# An antibody Fv against a LytTR-type domain

The target was the HTH LytTR-type domain-containing protein from *Blautia argi*.

Target sequence: MKWIETYQRKTLISTINGKYISGTTMKEHIERLHNSGFVQVHSSYIVNLEYIRNITGNTITLRDGEIIPISKKRKREFLNTIEQFYNTKIVSL

Starting design, numbered sequentially along each chain: VH: EVQLVESGGGLVQPKGSLKLSCAASGFTFSNFDMNWVRQAPGKGLEWVARIGSNIGNYVTYYADSVKDRFTISRDDSQSMLYLQMNNLKTEDTAMYYCVRNNFDYWGQGTSVTVSS VL: DIQMTQSPASLSASVGETVTITCRASGNIFNRVAWFQQKQGKSPQLLVYNARFLADGVPSRFSGSGSGTQYSLKINSLQPEDFGSYYCQHYEGERYTFGGGTKLEIK

Co-folded model of the target and the binder:
Amino acid sequence: MKWIETYQRKTLISTINGKYISGTTMKEHIERLHNSGFVQVHSSYIVNLEYIRNITGNTITLRDGEIIPISKKRKREFLNTIEQFYNTKIVSL
Amino acid sequence: EVQLVESGGGLVQPKGSLKLSCAASGFTFSNFDMNWVRQAPGKGLEWVARIGSNIGNYVTYYADSVKDRFTISRDDSQSMLYLQMNNLKTEDTAMYYCVRNNFDYWGQGTSVTVSS
Amino acid sequence: DIQMTQSPASLSASVGETVTITCRASGNIFNRVAWFQQKQGKSPQLLVYNARFLADGVPSRFSGSGSGTQYSLKINSLQPEDFGSYYCQHYEGERYTFGGGTKLEIK
């Protein structure tokens, strides 16, 4: 699973195998994905940290070229999470 | 301030070759995917090629119209993007733009004319 | 491949009017649409990405909307600097397709 976004009053789950519309809410996805390498970066987006290619200003580019906005109020917390995630991953290897 | 400056355009004969350059400044060039986009005189925009950043292992992508004739490359130590254009055709006549990542910054373009 | 059909091809309007430009995709593109403005003699500039988010520095009189196969760019209260050409763009899997463009002229 690469990322989740709001779409047509539902959520759209983007995976390696394709895109799937889900009746599960963003709140339910956040709760289910707690401590799993997924972070909500915008009210409309939850992203897999392993799929981030770069971060520029208030946007994220994913490994497949997708553009994801970062909400202004979430940016600082998100950057801290990214730093901890990569440090933890390096130690685990 | 982000700047992208293209160069190397000019007049060239069909079946000829030309190499375009783009000098980047004002950002960490190696962190960004880069693109070439072209615009024929009086026509719309056409995406040409993309090259991945350092993290993306510099993977390249091409429009079908230029595949096997054009080669996108980069030199991160000099913050330069390149487009090697071979076997040029009259339909390659266009303004060529250097474009950052998610199309958020565009250079001013360099003009290429392919004519006998 | 997804084709993007942009309409109208040209549009005349007066300062202060509201205009809407439409882009139709040949299949569902899941909001993967960007909009660009190109003033005459200038490079294009990004206005909107992911169908609805304004790029940095873009005035709030611009807005994007749509879902599925049909997407729109709306310009409220046209200003003199808004005249030029507008392009939609679809993106998927590191491939990019521009619409044919809309020329917006002063009436």
């Amino acid at each position: 699973m690469k990322w989740i976004e709001t779409y047509q009053r539902k959520t759209l789950i983007s995976t390696i195998n394709g895109k799937y519309i889900s009746g599960t809410t963003m709140k339910e996805h956040i709760e289910r994905l707690h401590n799993s390498g997924f972070v909500q970066v915008h009210s409309s987006y939850i992203v897999n940290l392993e799929y981030i290619r770069n971060i520029t200003g208030n946007t994220i580019t994913l490994r497949d070229g997708e553009i994801i906005p970062i909400s202004k109020k979430r940016k600082r917390e998100f950057l801290n999470t990214i730093e901890q995630f990569y440090n933890t991953k390096i130690v685990s290897l | 301030e982000v700047q992208l400056v293209e160069s190397g355009g000019g007049l060239v004969q069909p079946k000829g070759s030309l190499k375009l350059s783009c000098a980047a400044s004002g950002f960490t060039f190696s962190n960004f995917d880069m693109n070439w986009v072209r615009q024929a005189p009086g026509k719309g925009l056409e995406w040409v090629a993309r090259i991945g950043s350092n993290i993306g292992n510099y993977v390249t992508y091409y429009a079908d119209s230029v595949k096997d004739r054009f080669t996108i490359s980069r030199d991160d130590s000099q913050s330069m993007l390149y487009l090697q254009m071979n076997n040029l055709k009259t339909e390659d006549t266009a303004m060529y733009y250097c474009v950052r990542n998610n199309f958020d910054y565009w250079g001013q373009g360099t003009s290429v004319t392919v004519s006998s | 491949d997804i084709q993007m059909t942009q309409s109208p091809a040209s549009l005349s309007a007066s300062v202060g009017e509201t205009v809407t430009i439409t882009c139709r995709a040949s299949g569902n593109i899941f909001n993967r649409v960007a909009w660009f403005q190109q003033k005459q003699g200038k490079s294009p500039q990004l206005l909107v990405y992911n169908a609805r988010f304004l790029a940095d520095g873009v005035p709030s009189r611009f807005s994007g909307s749509g879902s599925g196969t049909q997407y729109s760019l709306k310009i409220n209260s046209l200003q003199p600097e808004d005249f030029g050409s507008y392009y939609c763009q679809h993106y998927e899997g590191e491939r990019y397709t521009f619409g044919g463009g809309t020329k917006l002229e002063i009436k």

All structures here were computer models, and the binding outcomes were predicted from them rather than measured.

## The VH loops and target residues R53 to I67

The first mutant, VH G56M, was expected to be a weaker binder than the starting design and was dropped. The CDR-H2 glycine had made no steady target contact, and the mutant could not be placed reliably on the target, leaving the cause unclear.

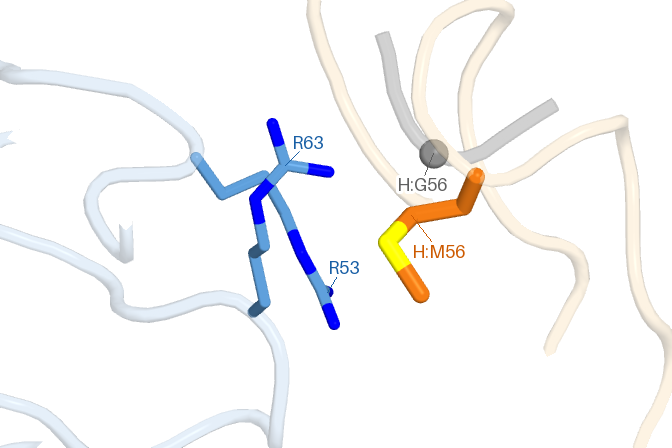
VH G56M near target R53 and R63, with the old side chain gray, the new one orange and target residues blue. In every panel, a dashed line is a polar contact in that particular model; the text goes by what most predictions agree on, which may be fewer bonds.

VH D33Y left predicted binding about the same and was not kept. This CDR-H1 position traded a salt bridge with target R53 for packing against R53 and D64 and a hydrogen bond to the R63 backbone. An unfavorable approach between VH R50 and target R53, both positive, also disappeared. Gains and losses may have balanced.

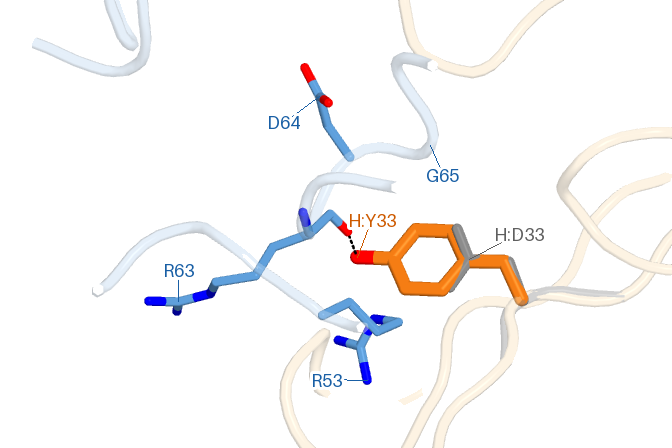
VH D33Y with target R53, R63, D64 and G65, the old binder overlaid on the new pose.

With VH N102R, the design was expected to be a far stronger binder, and it became the best design so far. The CDR-H3 asparagine had rested against target I67, whereas arginine hydrogen-bonded to the D64 backbone and packed against G65. VH N101 gained a hydrogen bond to the target G65 backbone. Target R53 now met VH N31, leaving both its salt-bridge partner VH D33 and the like-charged VH R50. Arginine's reach probably helped anchor the loop on exposed backbone.

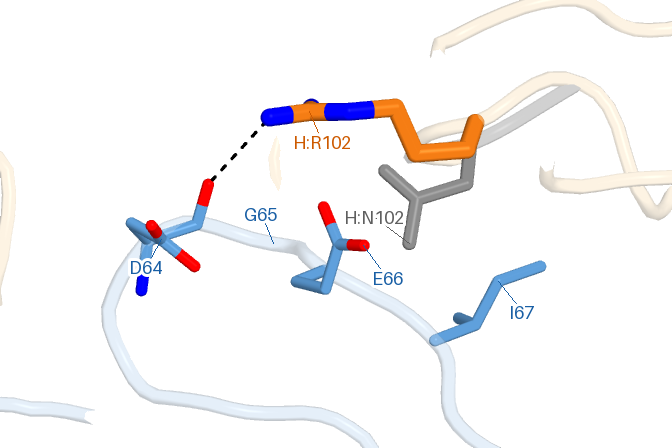
VH N102R with target D64, G65, E66 and I67, the old binder overlaid on the new pose.

## CDR-H1, CDR-H3 and the VL loops

VH N31D + VL F30W was expected to be a stronger binder, and both substitutions were carried forward. In CDR-H1, aspartate replaced a backbone hydrogen bond to target R53 with a salt bridge and also hydrogen-bonded to target N54. In CDR-L1, the larger tryptophan kept phenylalanine's contacts with target Y7, L12 and K19 and reached I21, although hydrogen bonds from VL N28 and VL G68 to Y7 were lost. Either substitution, or both, could have supplied the gain.

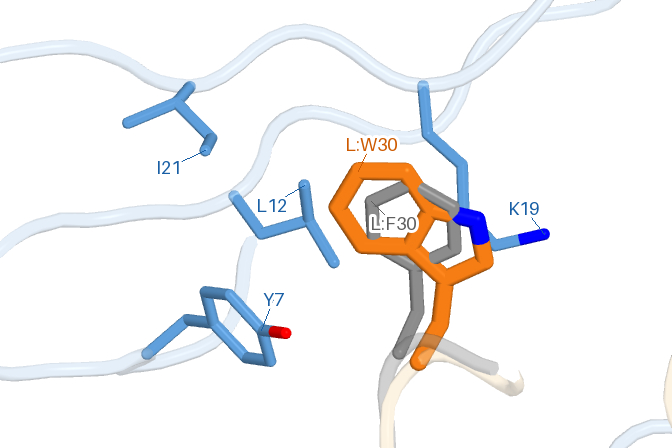
VL F30W with target Y7, L12, K19 and I21.

A weaker binder was predicted for VL N50S, which was set aside. The CDR-L2 asparagine had hydrogen-bonded to target Y45 and the I67 backbone. Serine only grazed that area, probably because it was too short to bridge those partners.

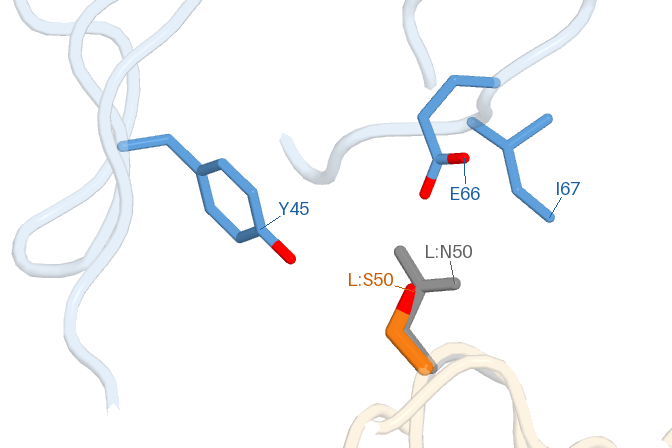
VL N50S with target Y45, E66 and I67.

VH R102T + VL R52F was expected to be a far weaker binder and was discarded. It removed the CDR-H3 arginine that held target D64, G65 and I67, and the CDR-L2 arginine that hydrogen-bonded to target T6 and S44. No dependable pose emerged, and the loss could not be assigned to either substitution.

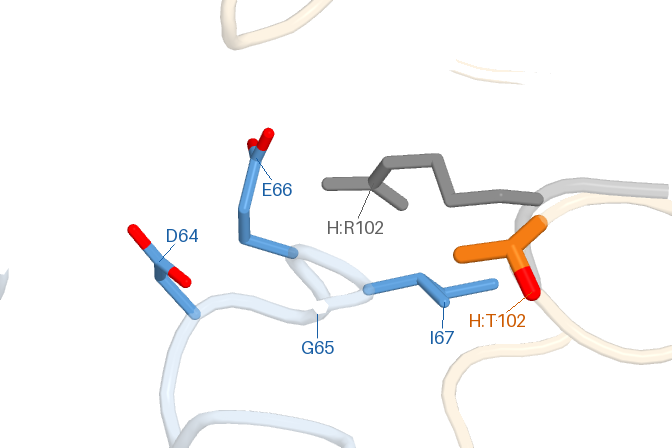
VH R102T with target D64, G65, E66 and I67.

For VH R102G + VL W30F, the prediction was a far weaker binder, so neither was retained. Glycine lost the hydrogen bond to the target D64 backbone and scarcely met G65 or I67, while phenylalanine no longer reached target I21. VH D31 and VH N101 also lost hydrogen bonds. Since VL F30 had been present when VH N102R brought its large gain, removing the arginine was the likelier main cause.

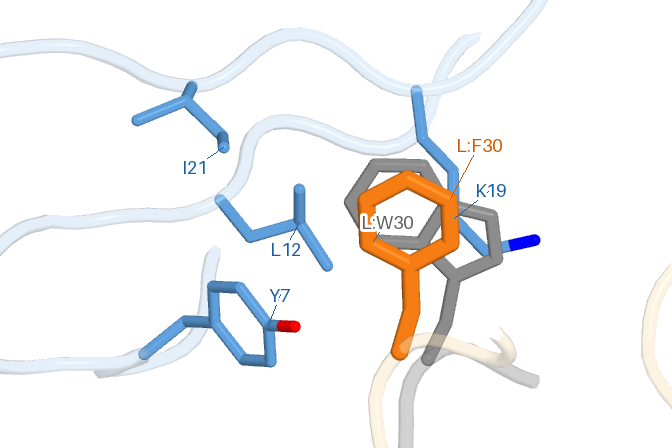
VL W30F with target Y7, L12, K19 and I21.

## Around target N54 and T61

VH F32R was expected to be a far weaker binder than the best design so far and was rejected. The CDR-H1 phenylalanine had lain against target N54 and T61, but arginine only brushed T61 and I67. The hydrogen bonds from VH D31 to target N54 and from VH N101 to target G65 vanished, and a new salt bridge between VH R102 and target E66 did not compensate. The ring may have helped seat both loops.

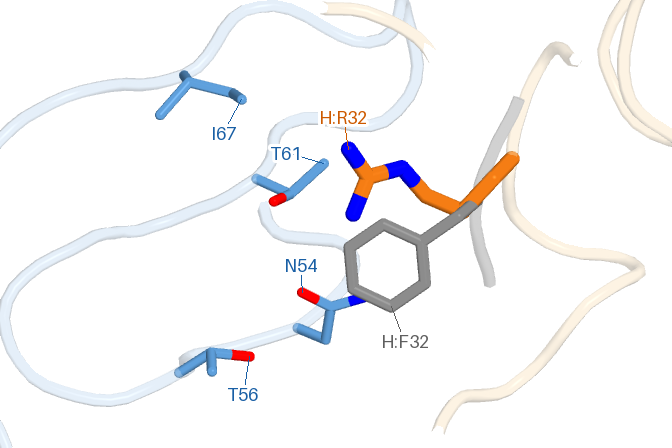
VH F32R with target N54, T56, T61 and I67.

Predicted binding hardly moved with VH N54K, and it was not adopted. The CDR-H2 asparagine had hydrogen-bonded to target R53, whereas lysine found no lasting partner. That bond apparently contributed little.

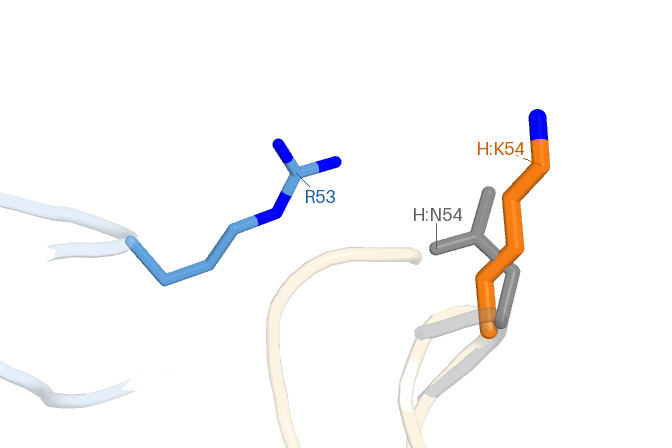
VH N54K with target R53.

VH F32Y was expected to be an equally strong binder, so phenylalanine stayed. Tyrosine lay against target N54 and T61 just as before, suggesting that the ring mattered and the added hydroxyl was merely tolerated.

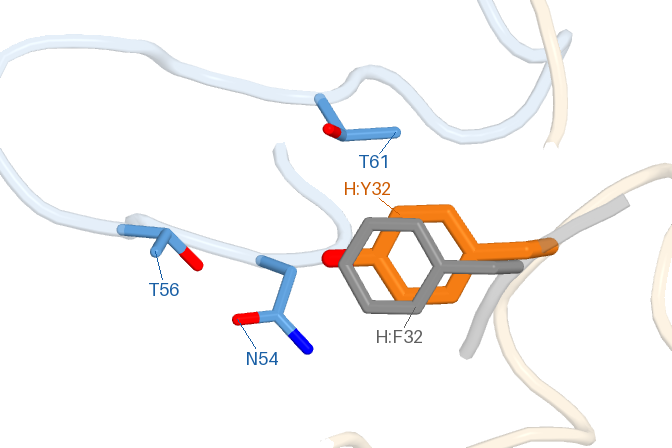
VH F32Y with target N54, T56 and T61.

## CDR-L2 and CDR-H2

VL F53H made little difference to predicted binding and was not carried forward. Phenylalanine had packed against target H42, Y45 and P69. The smaller, more polar histidine lost H42 but kept the other two and hydrogen-bonded to Y45, plausibly an even exchange.

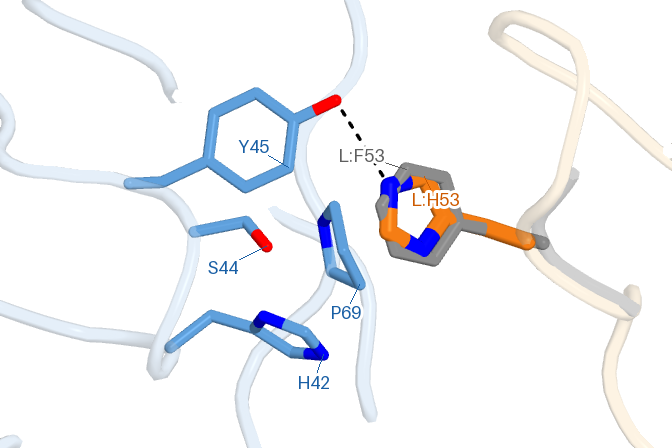
VL F53H with target H42, S44, Y45 and P69.

VH G56M, now made alongside VH D31, VH R102 and VL W30, was expected to be a stronger binder and became the best design so far. Where glycine had no steady contact, methionine lay against target R63 and D64. The same substitution had weakened predicted binding in the starting design. Perhaps the intervening changes positioned CDR-H2 so that a long, flexible side chain could be useful.

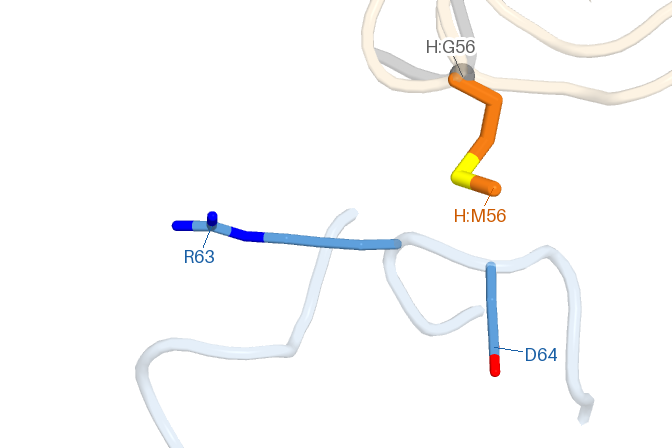
VH G56M with target R63 and D64.

## CDR-H1, its neighbors and CDR-L1

VH D31N + VH N101F was expected to be a far weaker binder and was dropped. Asparagine gave up the salt bridge to target R53, retaining only a backbone hydrogen bond to target N54. In CDR-H3, phenylalanine packed against target T61 and G65 but lost the hydrogen bond to the G65 backbone. VH D33 paired with target R53 instead, while VH F32 lost target T61 and VH M56 lost target D64. The two substitutions' effects could not be separated.

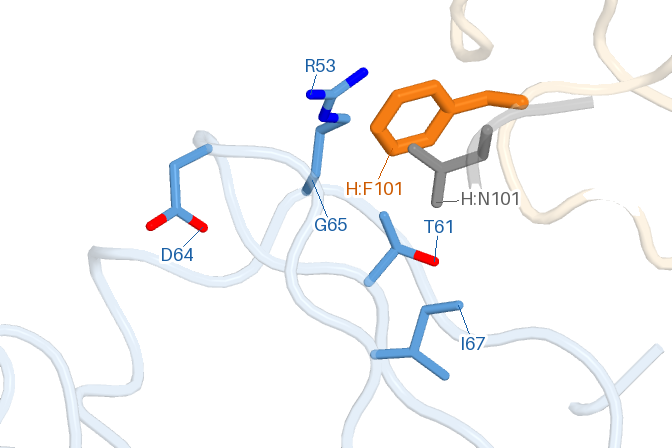
VH N101F with target R53, T61, D64, G65 and I67.

The charge reversal VL R32E gave what was expected to be a far weaker binder, and it was not kept. The CDR-L1 arginine had formed salt bridges with target E5 and E66. The mutant had no trustworthy pose, but a glutamate there would probably have repelled both.

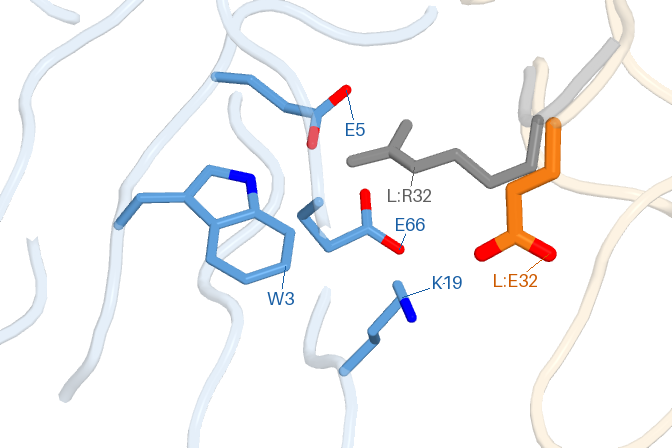
VL R32E with target W3, E5, K19 and E66, the mutant overlaid on the earlier design's pose.

A far weaker binder was predicted for VH F32W + VH I55V, and both were discarded. Tryptophan kept target T61 but lost target N54. In CDR-H2, isoleucine had packed against target R53 and R63, which the shorter valine hardly reached. VH D31 also lost its salt bridge and its contacts with target N54, despite new polar contacts elsewhere. An oversized ring, a shortened side chain or both may have been responsible.

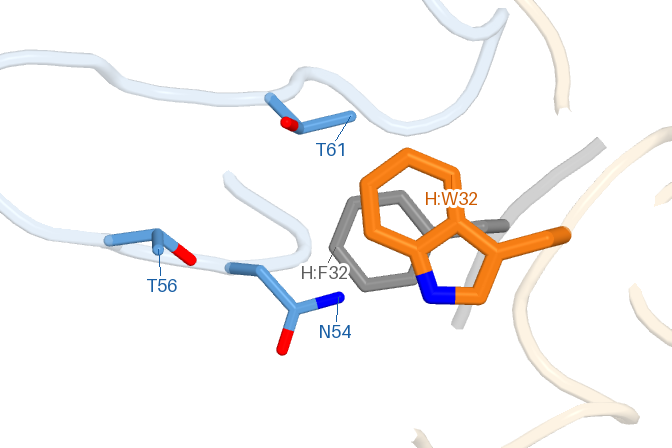
VH F32W with target N54, T56 and T61.

## What the target wants from a binder

The best design overall carried VH N31D + G56M + N102R and VL F30W. It had a confidently modeled interface and was expected to be a far stronger binder than the starting design.

Final design: VH: EVQLVESGGGLVQPKGSLKLSCAASGFTFSDFDMNWVRQAPGKGLEWVARIGSNIMNYVTYYADSVKDRFTISRDDSQSMLYLQMNNLKTEDTAMYYCVRNRFDYWGQGTSVTVSS VL: DIQMTQSPASLSASVGETVTITCRASGNIWNRVAWFQQKQGKSPQLLVYNARFLADGVPSRFSGSGSGTQYSLKINSLQPEDFGSYYCQHYEGERYTFGGGTKLEIK

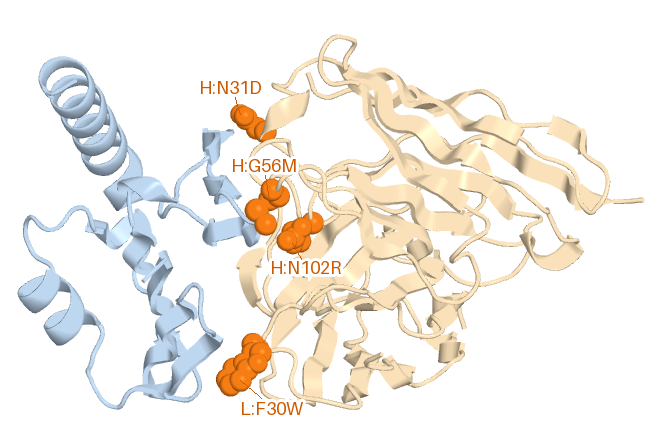
The whole final complex, with the target pale blue, the binder pale orange and side chains that differ from the start as orange spheres.

The predictions most clearly favored arginine at VH 102 against the target D64–G65 backbone, arginine at VL 32 between target E5 and E66, and phenylalanine or tyrosine at VH 32 against target N54 and T61. They also favored asparagine at VL 50, bridging target Y45 and I67. Methionine at VH 56 helped beside target R63 and D64, but only in the improved background.

Aspartate at VH 31 facing target R53 and tryptophan at VL 30 reaching target I21 were favored as a pair. VH I55, VH N101 and VL R52 appeared worth keeping, although none was changed alone. VH 33, VH 54 and VL 53 each tolerated the replacement tried.

The predictions argued against negative charge at VL 32, arginine at VH 32 and a shorter side chain at VL 50, and less directly against small residues at VH 102.